Student: The target is the GTP-binding protein Era from Alphaproteobacteria, with this sequence: MTEPRVKSELWVKAQLRLCDMAFLPAVVVRRGDPDAGLVLIKVNRLGRGCELLGRRFNDDGERVWTVIAGGSEPESEASCDAYIARELQIDTDLWVIEIEDAQGQYKPDGQEPLRQKPRS

The starting binder is a nanobody, numbered sequentially along its chain: EVQLVESGGGVVQPGRSLRLSCAASGFTIDFQVMHWVRQAPGKGLEWIGNILDPELTDYNPSLKSLVTISRDDSTNTLYLQMNSLRAEDTAIYYCAKPGPSRRPPPGKGRFSYWGKGTLVTVSS

This is the structural model for those sequences.
């Protein structure tokens, strides 16, 4: 990423503030590297599934927020948690945020996250 | 277990200042938006303000000149400084936080965790 961005800690705090303003409970589950740690966002729909968001490159080479695990299934929270656990084994600088968002109001950076097709 | 315990309330004369404390346990306050709210007798909840860090505070516009929210991360404690107190500032004062909760407390709105409050009575 060559674009100017706030440090990871400041960006995470901004998300916590935005969620607070929108009445979405949010918590930092794991603190990462304050300067450059990557961020995963677990969005819990409270009975309507659970999605994990991460930044991924799209076909145009831009980093965009993408649903990288979970879905609408009853086991989707466990799938998100399993993905997080695997990533933490590889990347010890990782931030993890959990947001309770039953109505789908949360959009990181104000944009609807990309929903990729399942791997074939 | 998340716990919030307010203290520092009491009877004060109009025009005086008072600092309330909120001791937090079960989490660290430096990555949590923390709030102060109050409830005057017979009234609904009134939001006072919040803090995420010293540079990220927000206040109810009607109270902004009278209150300051701060925290001490080394003691995990939130503070509310109130100045120029008036009779209408008589209320129970609560600290609160949103949090991951599958079952929000009844009648508390958006906050999952509350202290039991500390009473401030402004009386001559």
């Amino acid at each position: 990423m060559t674009e100017p961005r706030v440090k990871s800690e400041l960006w995470v705090k901004a998300q916590l503030r935005l969620c607070d303003m929108a009445f979405l409970p949010a918590v930092v589950v794991r603190r990462g590297d304050p300067d450059a740690g990557l961020v995963l966002i677990k969005v819990n729909r409270l009975g309507r599934g659970c999605e994990l968001l991460g930044r991924r490159f799209n076909d145009d080479g831009e980093r965009v927020w993408t649903v990288i695990a979970g879905g609408s299934e009853p086991e989707s929270e466990a799938s998100c948690d399993a993905y997080i656990a695997r990533e933490l084994q590889i990347d010890t600088d990782l931030w993890v945020i959990e947001i309770e968002d039953a109505q789908g109001q949360y959009k990181p950076d104000g944009q609807e996250p990309l929903r990729q097709k399942p791997r074939s | 277990e998340v716990q919030l315990v307010e203290s520092g309330g009491g009877v004060v004369q109009p025009g005086r200042s008072l600092r309330l404390s909120c001791a937090a346990s079960g989490f660290t306050i430096d990555f949590q938006v923390m709030h102060w709210v109050r409830q005057a007798p017979g009234k609904g909840l009134e939001w006072i303000g919040n803090i995420l860090d010293p540079e990220l505070t927000d206040y109810n516009p009607s109270l902004k000149s009278l209150v300051t929210i701060s925290r001490d991360d080394s003691t995990n404690t939130l503070y509310l400084q109130m100045n120029s107190l008036r009779a209408e500032d008589t209320a129970i004062y609560y600290c609160a936080k949103p949090g991951p909760s599958r079952r929000p407390p009844p009648g508390k709105g958006r906050f999952s965790y509350w202290g039991k409050g500390t009473l401030v009575t402004v009386s001559s």

Where is the site?

Tutor: It spans the target's helical residues E9, K13, L16, R17 and D20, strand residues A26, V27, V28, W95 and E100, and loop residues F23, L24, P25, R31 and L46. All structures here are modelled, and the binding outcomes are predicted from them, not measured.

Student: The start is our reference until something beats it. Is the binder worse after D30S in CDR1 and P98A in CDR3?

Tutor: Yes, it is predicted to bind worse. Neither design has a reliable placement on the target, so contacts cannot say why.

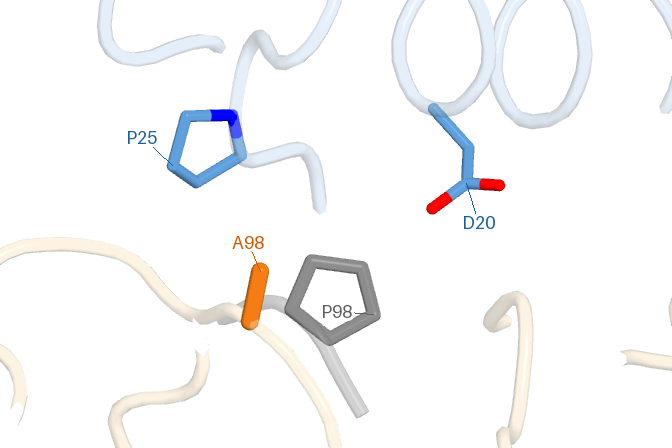
P98A near target D20 and P25, with the old side chain gray, the new one orange and target residues blue. Throughout, dashed lines are the polar contacts of just the one model drawn; a bond that most other predictions lack is treated as absent in the text.

Student: Is the L52Y variant, edited in CDR2, worse at binding than the reference?

Tutor: Yes, it is computed to be worse. Its position is also uncertain, leaving the cause open.

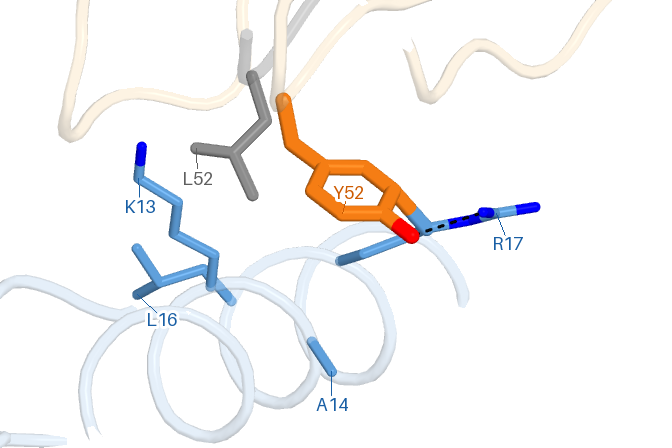
L52Y with target K13, A14, L16 and R17.

Student: Explain what the neighbouring edit, D53Y, does to binding.

Tutor: It impairs predicted binding. An acid becomes an aromatic ring, but there is no dependable complex in which to interpret that.

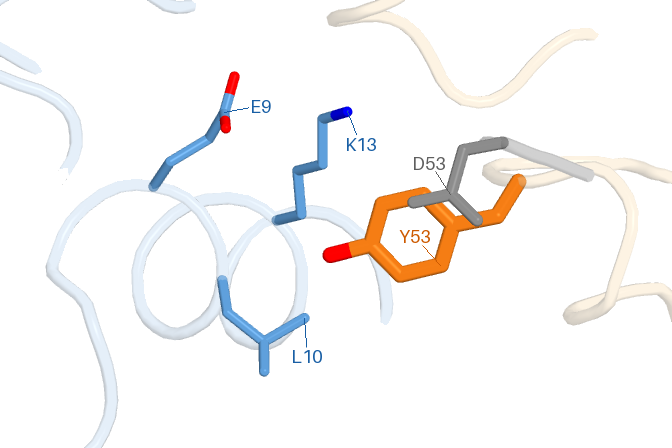
D53Y with target E9, L10 and K13.

Student: Evaluate Q32A in CDR1 together with P100N in CDR3.

Tutor: The pair probably underperforms the reference. The modelled placement remains unsettled, and neither edit can be blamed alone.

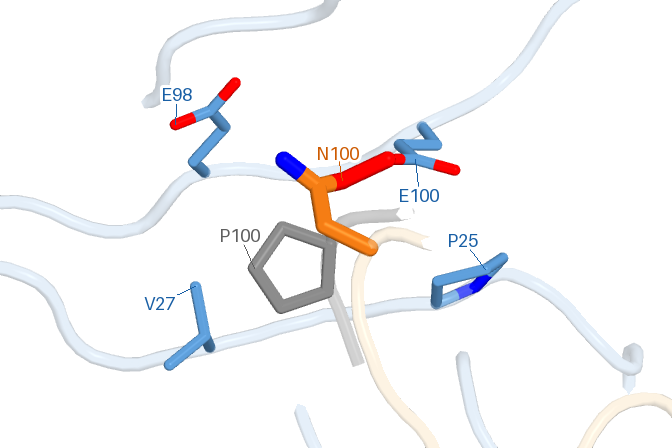
P100N with target P25, V27, E98 and E100.

Student: Is the binder worse after P105R in CDR3?

Tutor: No, it is predicted to bind better and becomes the reference. It now has a credible pose, though R105 makes no lasting target contact. Removing proline may let the loop take a more suitable shape.

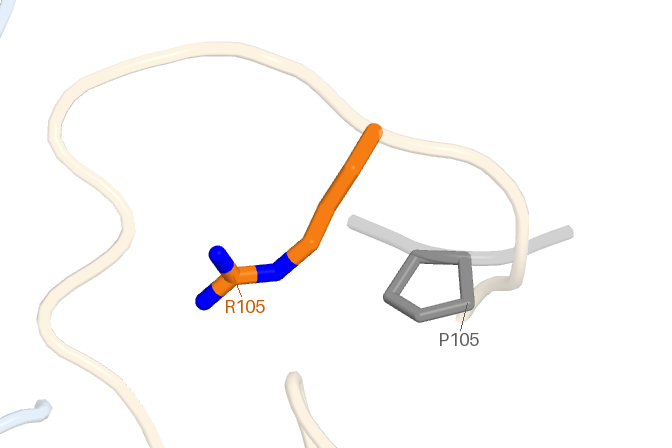
P105R, with the old binder laid onto the new pose.

Student: In CDR3, R110 forms a salt bridge with target D20, hydrogen-bonds to its backbone and rests against target F23. Is the R110G variant worse?

Tutor: Yes, far worse in the prediction, so R110 stays. The variant has no reliable pose, suggesting that arginine anchors this particular design.

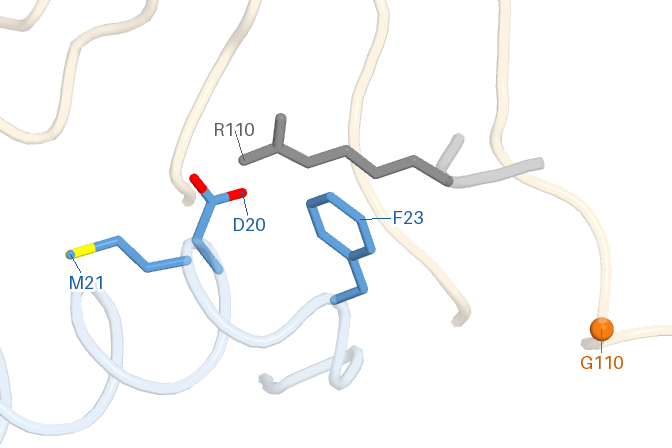
R110G laid onto the earlier design's pose, with target D20, M21 and F23.

Student: In CDR3, P98 grazes target D20 and P25, while S101 has a backbone hydrogen bond to target E100. What do P98V and S101T do?

Tutor: They enhance predicted binding, and both are kept. V98 packs against target F23 and P25. T101 retains the backbone bond, adds another hydrogen bond to target E100 and meets target P25. Better nonpolar packing plausibly helps, though the credit cannot be divided. Meanwhile, binder N50 and R110 lose their bonds to target D20.

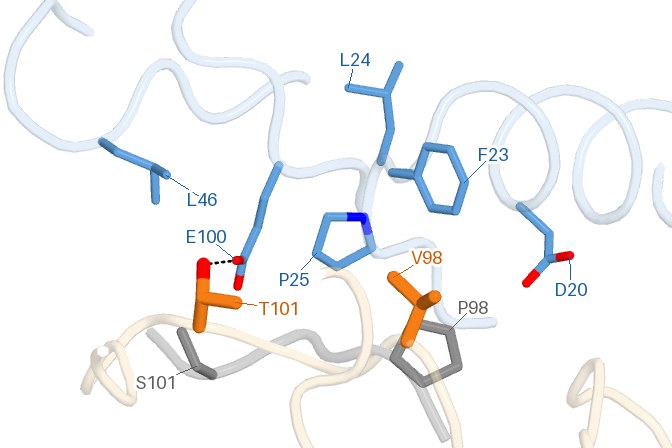
S101T and P98V with target D20, F23, P25 and E100.

Student: T101 has those contacts, and R110 now just leans on target F23. Evaluate T101S with R110G.

Tutor: This variant is expected to roughly match the reference, which stays. S101 keeps only the backbone bond to target E100, and G110 hardly reaches target F23. Losing the arginine probably matters less now that its bonds to target D20 are already gone.

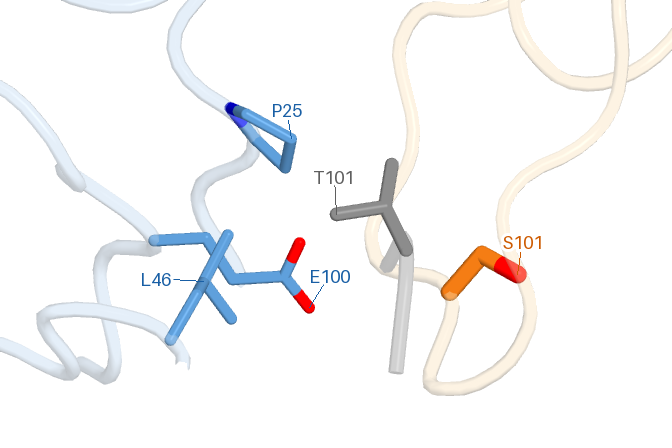
T101S with target P25, L46 and E100.

Student: R103 in CDR3 has no stable target contact, and R110 still lies against target F23. Is the binder worse after R103G and R110G?

Tutor: No, it is modelled to bind better, and both edits carry forward. G103 brushes target L46 and G110 brushes target F23, while binder F111 now packs against that ring. Shedding two long, charged side chains may help the loop settle, but this step isolates neither edit.

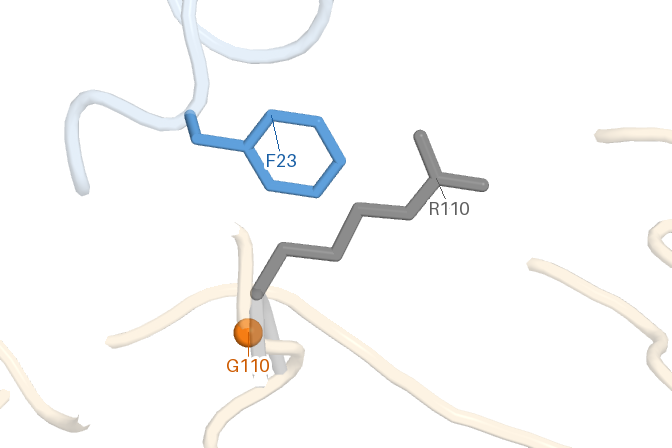
R110G with target F23.

Student: D30 makes a salt bridge with target R31. Is the D30G variant worse than the reference?

Tutor: Yes, it is predicted to be worse. G30 has no steady partner, and binder R102 loses its backbone hydrogen bond to target E100. The charge pair seems useful, which also fits the earlier setback involving D30S.

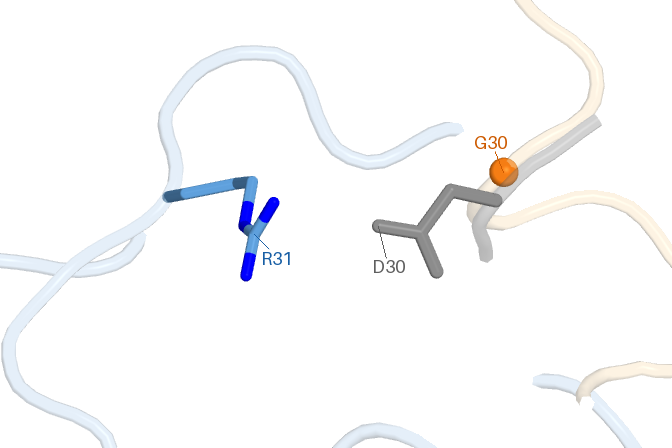
D30G with target R31.

Student: R105 now hydrogen-bonds to the backbone of target F23. Explain what R105M does.

Tutor: It leaves predicted binding about unchanged, so R105 remains. M105 makes no persistent contact, and binder R102 again loses its backbone bond to target E100. Neither bond appears essential here.

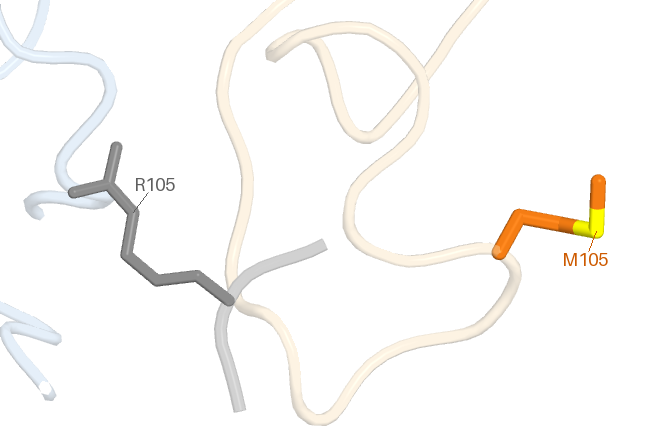
R105M, with the old binder superimposed on the new pose.

Student: L56 in CDR2 touches target K13. R102 in CDR3 has that backbone bond and salt bridges with target E77 and E98, but sits near the positive target K42. Evaluate L56I with R102Y.

Tutor: The pair is expected to underperform the reference by a wide margin. I56 packs against target R17 instead, and Y102 only skims target E98 and E100. Losing arginine's interactions with this acidic patch is a plausible cause, although L56I may contribute.

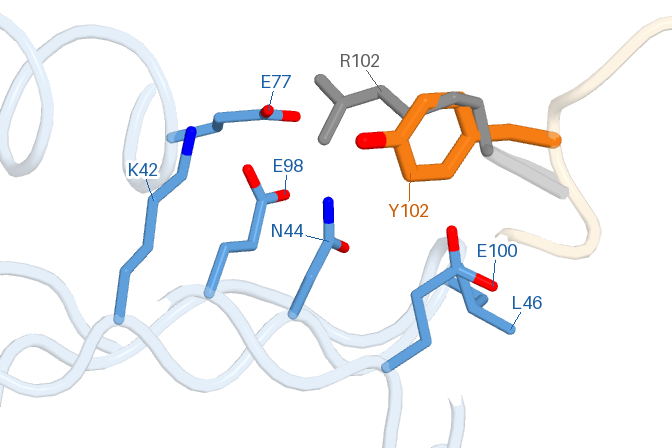
R102Y with target K42, E77, E98 and E100.

Student: P104 in CDR3 lightly touches target L46. Is the binder worse after P104K?

Tutor: No, it is predicted to bind better and becomes the reference. K104 holds no steady target contact, but binder D53 gains packing against target K13, and binder R102 no longer sits close to target K42. The benefit may be indirect, with a reshaped loop easing charge repulsion.

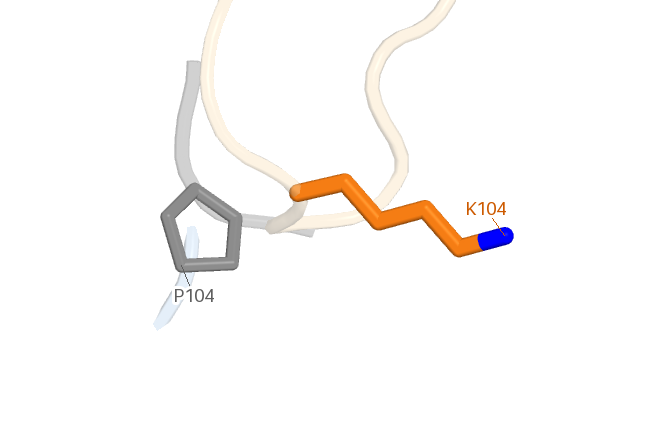
P104K, with the old binder overlaid on the new pose.

Student: P100 rests on target V27. Is the P100R variant worse at binding?

Tutor: Yes, it is computed to be worse. Yet R100 still meets target V27, adds packing against target E100 and forms a salt bridge with target E98. The contacts do not explain the decline. Perhaps proline's rigidity matters here.

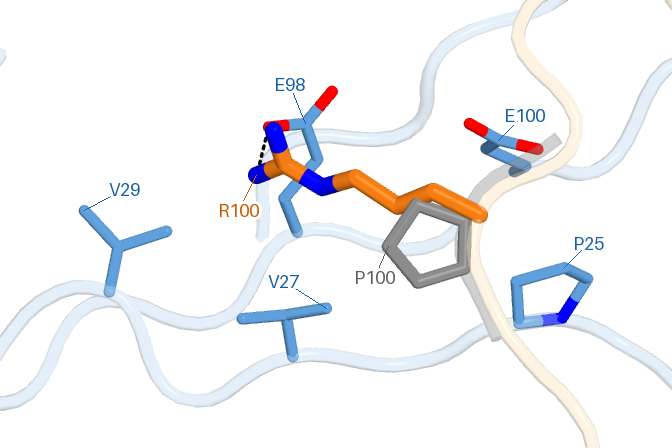
P100R with target V27, E98 and E100.

Student: V98 sits against target F23 and P25. Explain what V98N does.

Tutor: It impairs modelled binding, so valine stays. N98 hydrogen-bonds to target D20 but gives up that packing, and binder P100 loses contact with target V27. A polar bond apparently cannot replace the nonpolar fit.

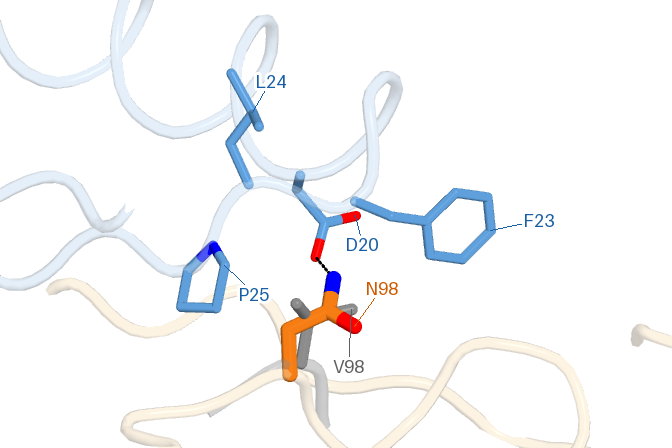
V98N with target D20, F23, L24 and P25.

Student: D53 packs against target K13 and forms a salt bridge with it, while G103 just grazes target L46. Evaluate D53W with G103F.

Tutor: The prediction puts this pair far below the reference. W53 contacts target K13 and L16 without the salt bridge, and F103 finds no stable partner. Binder L52 and P100 lose their packing against target R17 and V27 respectively, and binder R102 loses its backbone bond to target E100. Lost charge pairing, added bulk or both may unsettle the interface.

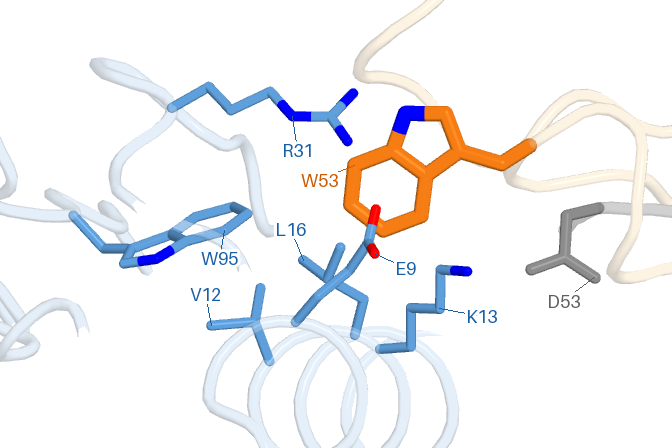
D53W with target E9, K13, L16 and W95.

Student: Which design is best overall?

Tutor: The one carrying P98V, S101T, R103G, P104K, P105R and R110G. It has a confidently modelled interface and is predicted to bind far better than the start: EVQLVESGGGVVQPGRSLRLSCAASGFTIDFQVMHWVRQAPGKGLEWIGNILDPELTDYNPSLKSLVTISRDDSTNTLYLQMNSLRAEDTAIYYCAKVGPTRGKRPGKGGFSYWGKGTLVTVSS

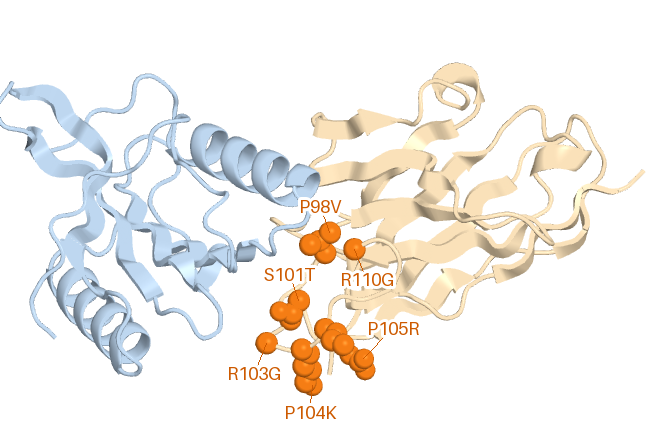
The final complex, with the target pale blue, the binder pale orange and side chains that differ from the start as orange spheres.

Student: What does this target want from a binder?

Tutor: The predictions favor nonpolar packing bordered by matching charges. Binder F31 lies against target E9, K13, L16, V28, R31 and W95, while binder L52 and L56 cover the helix around target K13 and R17. Binder acids D30, D53 and D58 pair with target R31, K13 and R17 respectively, and binder V33 and H35 meet target D20. Of these, binder F31, V33, H35 and D58 are never edited, so their roles rest on modelled contacts alone.

In CDR3, the predictions favor a compact nonpolar V98 against target F23 and P25, an aromatic F111 against target F23, and P100 on target V27. Binder T101 and R102 hydrogen-bond to target E100. Replacing the prolines at binder positions 104 and 105 is favored, as are glycines at 103 and 110 together, once V98 and T101 are present.

They argue against removing the binder's acids at 30 and 53, putting asparagine at 98 or replacing P100. Variants with new aromatic rings at 52, 53, 102 or 103 also fare worse, though the last two appear only in paired edits. Extra contacts alone do not guarantee better predicted binding.